Designing a nanobody against a Clan AA aspartic protease

The target is a Clan AA aspartic protease from Chloroflexota.

Target sequence: MGHIYVDSIIQSKDGERTVKMSVDTGSTFSMLPQALVAELAMMQLPGWKQKVELADGSVKEYPVAIGTIEVAGRKSTGERVLIAEVSEPVLGVLTLEALGLTVDPTTREVKASRSWQARGPWEARPIA

Starting nanobody, numbered sequentially along the chain: EVQLVESGGGLVQAGGSLRLSCVASGITVEDSFLAWYRQPPGNERDWVATIYDEKPAYADSVKGRFTVSRDNAKNTLYLQMNSLEPEDTATYYCWDQENDIWGQGTLVTVSS

Predicted complex (target, then binder):
């Protein structure tokens, strides 16, 4: 299984870093290693944890950090990430959705989500 | 000098509602990372809720019952507490994470 990586700008009040993030459409949450969170002094609140149900039915809690994530010129402020024991930063589905991005399975590139051209259920078209 | 002053606590029966206020001075609530914590009798402080960049977050025990909000013109953070349970009994604190400043707290007592 080939890996998909994107350059991401992760920002906090104390600075920013450009890092490569591994895109994982099987992961609901984006995840950052503790060292990166600490380097950026990303905002945290003691006791704020996110529960994640693992495949075996058990529940694991991860501390939450907040920052700004920018990918492909799209920025999500106040973005919540999990602090996890990962070898590399992970870009998850919720962050992709917040940025309006998806993965093109053919090109293996990140692109604008097709749902960005939404139509309302009450929108009527003229009969011509 | 940063100060946070909580108010709105009191005695309420289970199922009731209260609205807590945290009035800030020395900082701007809109530009700050503030959170609500609570300390049940004889226990440690637990995180309750926060709002940052217009995005609220809640502890699992209060989701669907509590709502955090801000009034930037009054420089005030609010916690609307509905469907209160005896387990919500605690002193509620507002905390400024960036300056590590706590308010004095406001006591909420929920009777059976």
């Amino acid at each position: 299984m080939g890996h998909i990586y994107v350059d991401s700008i992760i920002q906090s009040k104390d600075g920013e870093r450009t890092v490569k993030m591994s895109v994982d459409t099987g992961s609901t949450f984006s995840m950052l290693p503790q060292a990166l969170v600490a380097e950026l002094a990303m905002m945290q609140l003691p006791g704020w944890k996110q529960k994640v149900e693992l495949a075996d039915g058990s529940v694991k809690e991860y501390p939450v950090a907040i920052g700004t994530i920018e990918v492909a010129g799209r920025k999500s402020t106040g973005e919540r990430v999990l602090i996890a024991e990962v070898s590399e930063p992970v870009l998850g589905v919720l962050t992709l959705e917040a940025l309006g991005l998806t993965v093109d399975p053919t090109t293996r590139e990140v692109k604008a989500s097709r749902s960005w051209q939404a139509r309302g259920p009450w929108e009527a078209r003229p009969i011509a | 000098e940063v100060q946070l002053v909580e108010s709105g606590g009191g005695l309420v029966q289970a199922g009731g509602s209260l609205r807590l206020s945290c009035v800030a001075s020395g900082i701007t609530v809109e530009d700050s990372f503030l959170a609500w914590y609570r300390q049940p009798p004889g226990n440690e402080r637990d995180w309750v809720a926060t709002i940052y960049d217009e995005k609220p977050a809640y502890a699992d025990s209060v989701k669907g019952r509590f709502t955090v909000s801000r009034d930037n013109a009054k420089n005030t953070l609010y916690l609307q507490m509905n469907s209160l349970e005896p387990e919500d009994t605690a002193t509620y604190y507002c905390w400024d994470q960036e300056n590590d400043i706590w308010g004095q707290g406001t006591l909420v007592t929920v009777s059976s």

None of these binders has been made or tested, so every structure and binding effect is a prediction.

The first variant, Ala57Asp/Gln97Trp, leaves predicted affinity about where it starts. In CDR2, Asp57 keeps alanine's contact with target Trp48 and adds a hydrogen bond to it. In CDR3, Trp97 exchanges contact with target Leu45 for contact with Met43 and a hydrogen bond to the Gln44 backbone. These bring no net benefit, and the starting design remains the incumbent, the best so far.

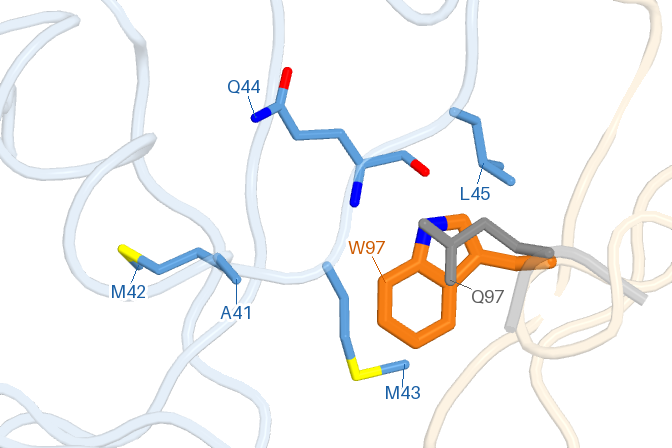
Gln97Trp near target Met43, Gln44 and Leu45, with the old side chain gray, the new one orange and target residues blue. Dashes in these pictures mark polar contacts in a single prediction; some don't hold up in repeat predictions, and the text doesn't count them.

With Phe33Glu/Ala57Asp, the modelled interaction gets stronger. Phe33 in CDR1 lies against target Met43, Leu45, Trp48 and Ile66, whereas Glu33 meets Lys13 and Met43. The nanobody shifts, and Asp57 leaves target Trp48 to form a salt bridge with Arg80. Placing acids beside basic target residues plausibly outweighs the lost hydrophobic contact, although neither substitution is tested alone. This variant becomes the incumbent.

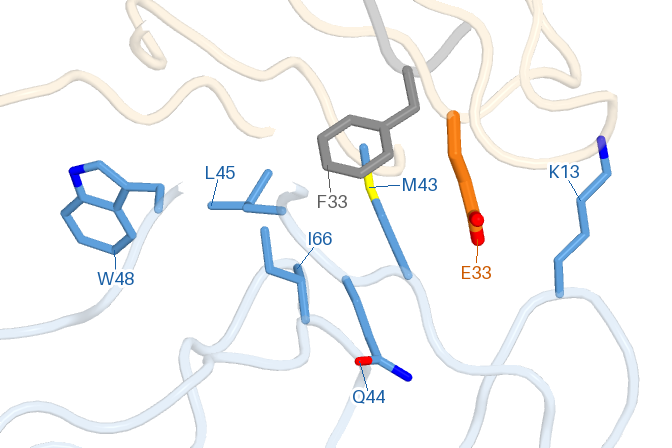
Phe33Glu with target Lys13, Met43, Leu45, Trp48 and Ile66.

Leu34Ile/Tyr58Ala is predicted to bind about as well as the incumbent, which stays. Either side chain at CDR1 position 34 only grazes target Met43. Position 58 in CDR2 reaches target Arg80 through a backbone hydrogen bond that alanine preserves, which may explain why the ring is dispensable.

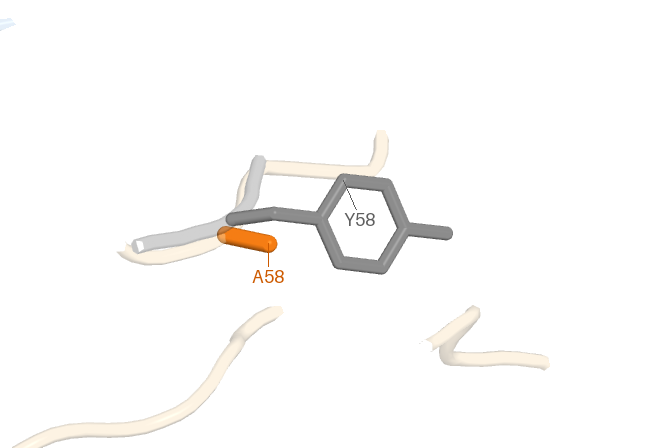
Tyr58Ala, with no target residue near enough to be drawn.

Predicted affinity falls with Tyr52Trp/Tyr58Trp, and the pair is dropped. Tyr52 in CDR2 covers target Met43, Ile66, Gly67 and Gly78, and tryptophan also reaches Ser12 and Thr77. Trp58 retains the backbone bond. However, binder Asp53 loses its hydrogen bond to target Thr77, and binder Glu98 its salt bridge with target Lys13. The larger rings may win surface at the expense of neighbouring interactions.

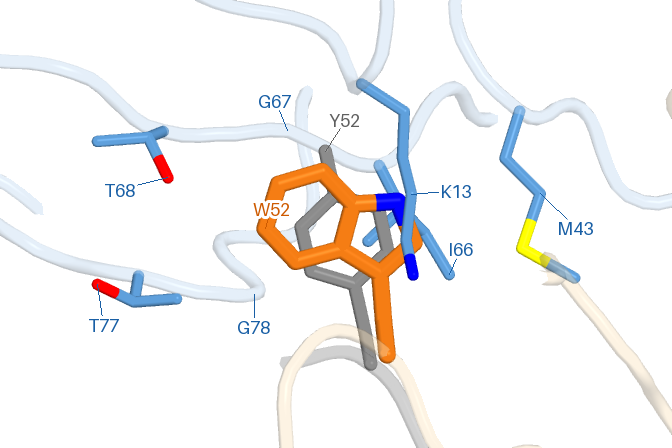
Tyr52Trp with target Met43, Ile66, Gly67, Thr77 and Gly78.

Ser32Gln/Asp53Leu makes no appreciable difference to the modelled interaction and is not kept. Position 32 in CDR1 stays at the fringe of target Lys13. In CDR2, Leu53 still touches target Thr77 but cannot make aspartate's hydrogen bond, suggesting that this bond contributes little.

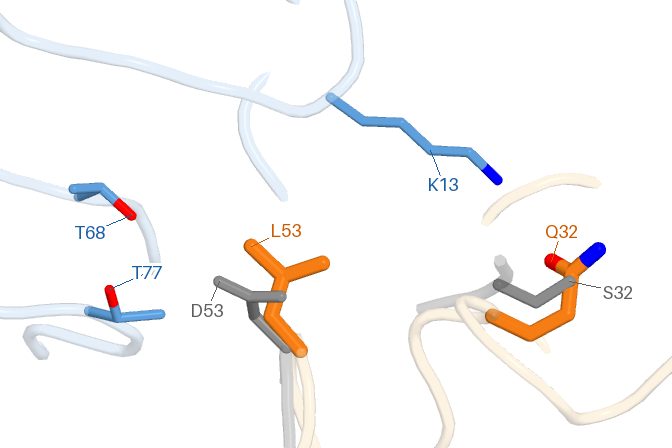
Ser32Gln and Asp53Leu with target Lys13, Thr68 and Thr77.

Ser32Glu/Asp57Trp is predicted to bind far worse and is discarded. The variant cannot be placed reliably on the target, so its contacts are unknown. Since Ser32 is peripheral, the likelier cause is replacing the acidic partner of target Arg80 with a bulky neutral ring, but the new charge at position 32 could also matter.

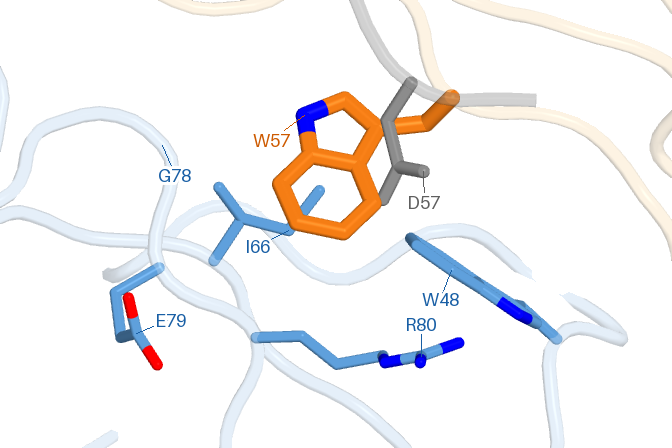
Asp57Trp with target Trp48, Ile66, Gly78 and Arg80.

Gln97Trp on its own leaves predicted affinity essentially unchanged. In the incumbent, Gln97 touches target Met43 and hydrogen bonds to the Gln44 backbone. Tryptophan instead rests against Met42 and Met43, while binder Tyr58 loses its backbone bond to target Arg80. Added nonpolar contact may roughly repay the lost bonds. Gln97 stays.

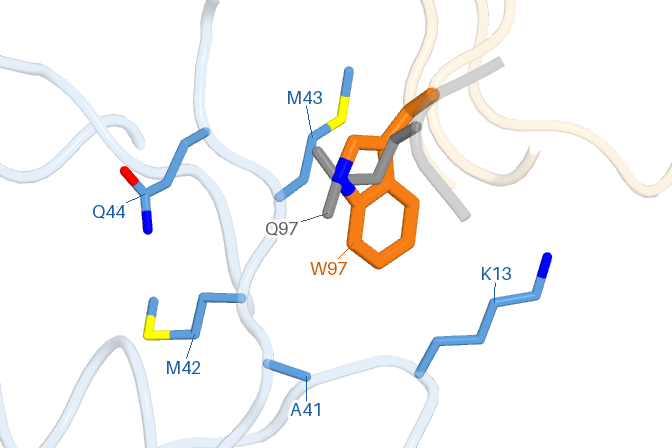
Gln97Trp with target Met42, Met43 and Gln44.

Predicted affinity rises with Thr50Phe. Threonine at this CDR2 position reaches only target Met43, but phenylalanine spans Met43, Leu45, Trp48 and Ile66, the same hydrophobic patch that Phe33 covers in the starting design. Binder Trp95 also gains contact with target Leu45. The ring probably helps by burying this patch again while the charged interactions remain. Phe50 joins Glu33 and Asp57 in the new incumbent.

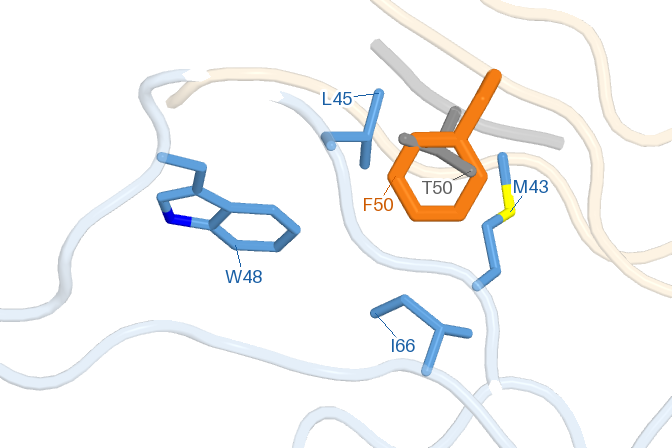
Thr50Phe with target Met43, Leu45, Trp48 and Ile66.

With Leu34Phe/Phe50Ile, the modelled interaction gets weaker, so the incumbent stands. Phe34, like leucine, hardly reaches target Met43. Ile50 keeps target Leu45 and Ile66 but gives up Met43 and Trp48, and binder Glu33 loses contact with target Lys13. Although the substitutions are not separated, the contacts suggest that position 50 needs breadth as well as hydrophobicity.

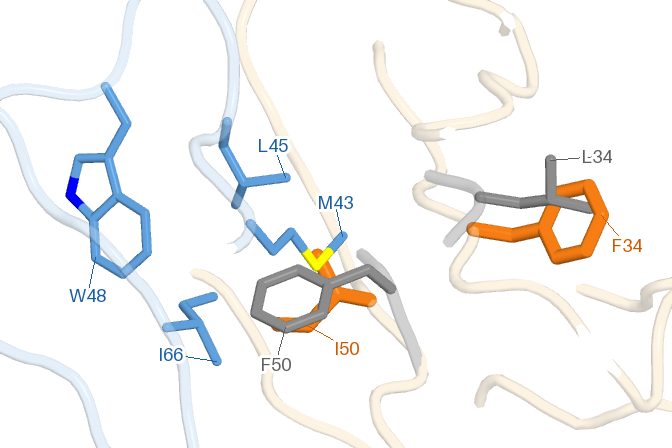
Leu34Phe and Phe50Ile with target Met43, Leu45, Trp48 and Ile66.

Asp53Glu/Tyr58Asn is predicted to bind much like the incumbent and is set aside. Glu53 touches target Thr77 without the former hydrogen bond, and Asn58 keeps the backbone bond to target Arg80. Both positions again appear tolerant of a different side chain.

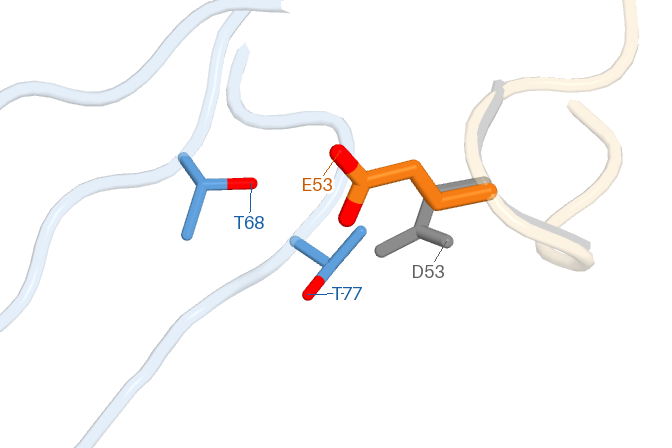
Asp53Glu beside target Thr68 and Thr77.

Predicted affinity falls sharply with Tyr52Asp, and tyrosine is retained. No dependable model of the complex emerges. In the incumbent, the ring lies across target Met43, Ile66, Gly67 and Gly78, where the glycines leave strand backbone accessible to a flat side chain. A short, charged aspartate would presumably cover little of that surface and be costly to remove from water.

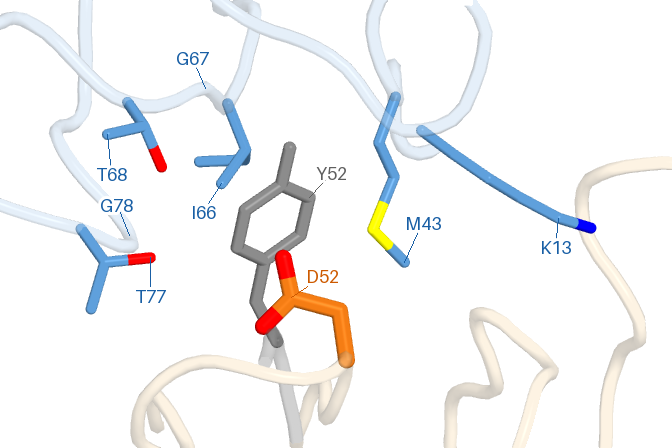
Tyr52Asp, laid onto the earlier design's pose, with target Met43, Ile66, Gly67 and Gly78.

Glu33Tyr/Glu98Asp is predicted to bind better. Tyr33 keeps the contacts with target Lys13 and Met43 and adds a hydrogen bond to the Lys13 backbone, although binder Asp31 loses its backbone bond to that residue. In CDR3, Asp98 preserves the salt bridge with target Lys13 but sits near the like charge of target Asp14. Tyrosine seems the likelier source of the gain, though the pair does not establish this. Both substitutions enter the incumbent.

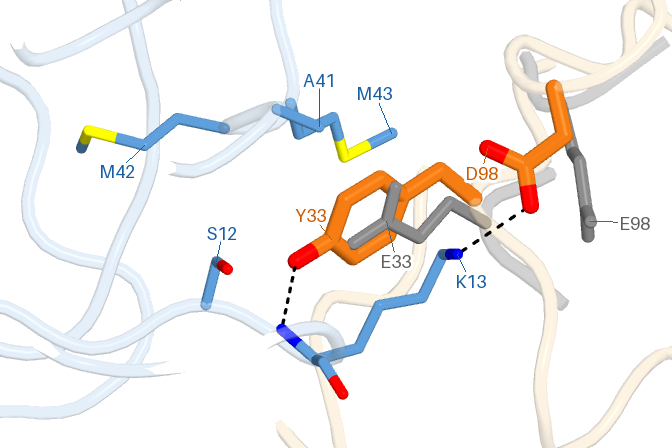
Glu33Tyr and Glu98Asp with target Ser12, Lys13, Met42 and Met43.

The modelled interaction gets much weaker with Tyr33Leu/Phe50Thr, which is rejected. The nanobody shifts, and Leu33 touches target Met43 and Leu45 while abandoning Lys13. Thr50 reaches target Leu45 and Trp48 but not Met43 or Ile66. The loss agrees with the earlier advantage of phenylalanine over threonine, and removing tyrosine's hydrogen bond may compound it.

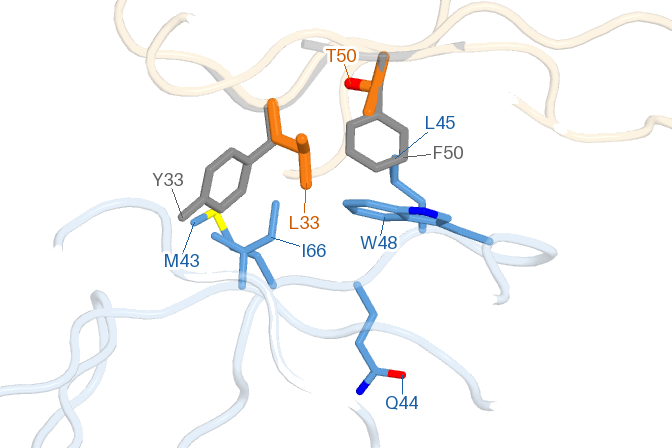
Tyr33Leu and Phe50Thr, with the old binder laid onto the new pose, near target Met43, Leu45, Trp48 and Ile66.

For Tyr52His/Asp57Tyr, predicted affinity falls steeply, leaving the incumbent in place. His52 holds target Met43 and Ile66 but loses Gly67, Thr77 and Gly78. Tyr57 trades the salt bridge with target Arg80 for a hydrogen bond to the Gly78 backbone, and binder Tyr58 also loses its bond to Arg80. Reduced strand coverage and the missing charge pair may both contribute.

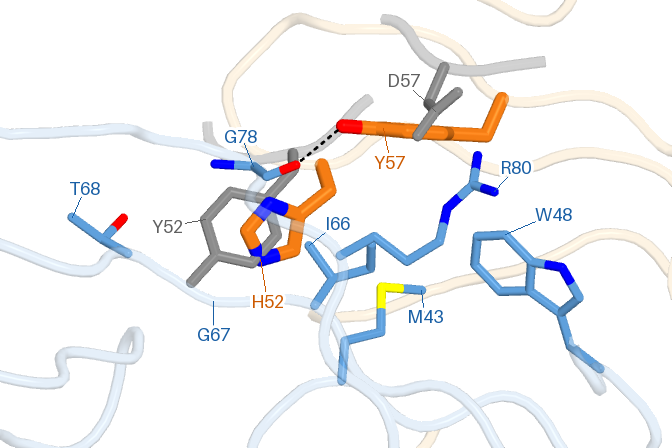
Tyr52His and Asp57Tyr with target Met43, Ile66, Gly67, Gly78 and Arg80.

Phe50Lys/Asp57Arg is predicted to bind far worse and is not carried forward. Its placement is too uncertain to assign contacts, but the incumbent suggests two problems. Lysine would bring a charge into the target's hydrophobic patch, and arginine would turn attraction to target Arg80 into repulsion.

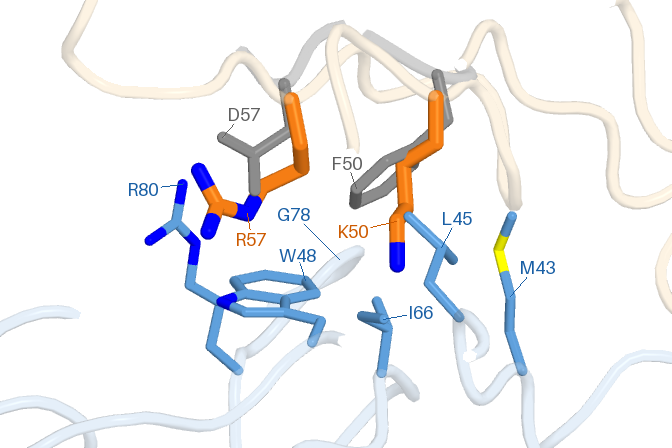
Phe50Lys and Asp57Arg, laid onto the earlier design's pose, with target Met43, Leu45, Trp48, Ile66 and Arg80.

Gln97Ile makes the modelled interaction much weaker, and the incumbent holds. Gln97 hydrogen bonds to the backbone of target Met42 and Gln44, whereas isoleucine only lies against Met43 and Leu45. The nanobody shifts, and its Tyr33 loses hold of target Lys13. Because tryptophan is tolerated here in an earlier incumbent without such bonds, their loss is probably not the whole explanation. Isoleucine's branching near the backbone may fit poorly and displace its neighbours.

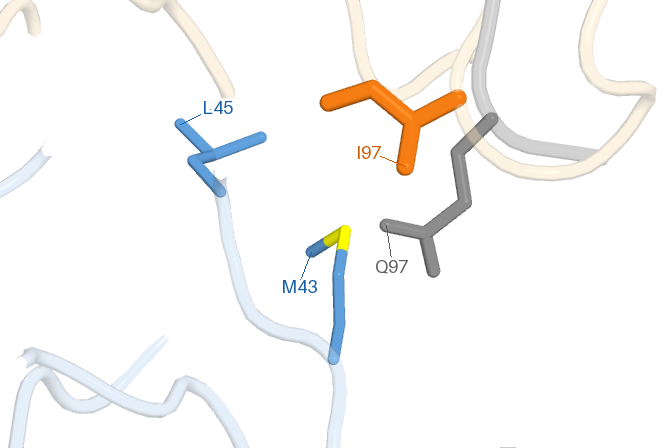
Gln97Ile, with the old binder laid onto the new pose, near target Met43 and Leu45.

The best design overall carries Phe33Tyr/Thr50Phe/Ala57Asp/Glu98Asp. It is predicted to bind far better than the starting nanobody, and its interface is modelled with confidence.

Final sequence: EVQLVESGGGLVQAGGSLRLSCVASGITVEDSYLAWYRQPPGNERDWVAFIYDEKPDYADSVKGRFTVSRDNAKNTLYLQMNSLEPEDTATYYCWDQDNDIWGQGTLVTVSS

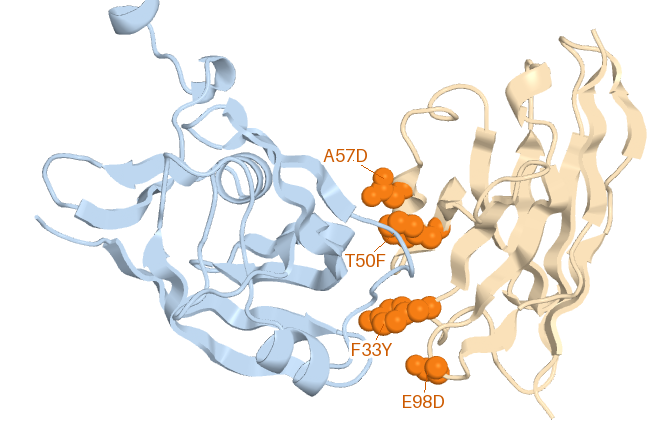
The final complex, with the target pale blue, the binder pale orange and the side chains that differ from the start as orange spheres.

The predictions favor a binder with an aromatic centre and polar or charged edges. Phe50 covers the target's Met43, Leu45, Trp48 and Ile66, and Tyr52 extends that coverage over the strands at Gly67 and Gly78. Binder Ala35, Tyr37, Trp47 and Trp95 surround target Leu45, although no variant probes them. At the edges, the favored arrangement has an acid at position 57 facing target Arg80, and tyrosine at 33 with an acid at 98 facing target Lys13. Glutamine at 97 suits the backbone of the target loop at Met42 and Gln44.

Binder positions 53 and 58 appear permissive, while 32 and 34 make little contact. The predictions argue against smaller or charged side chains at 50 and 52 and against isoleucine at 97. Paired substitutions also caution against tryptophan at 52, leucine at 33, and aromatic or basic residues at 57. Added bulk is favored where it covers the hydrophobic patch while preserving the interactions with target Lys13 and Arg80.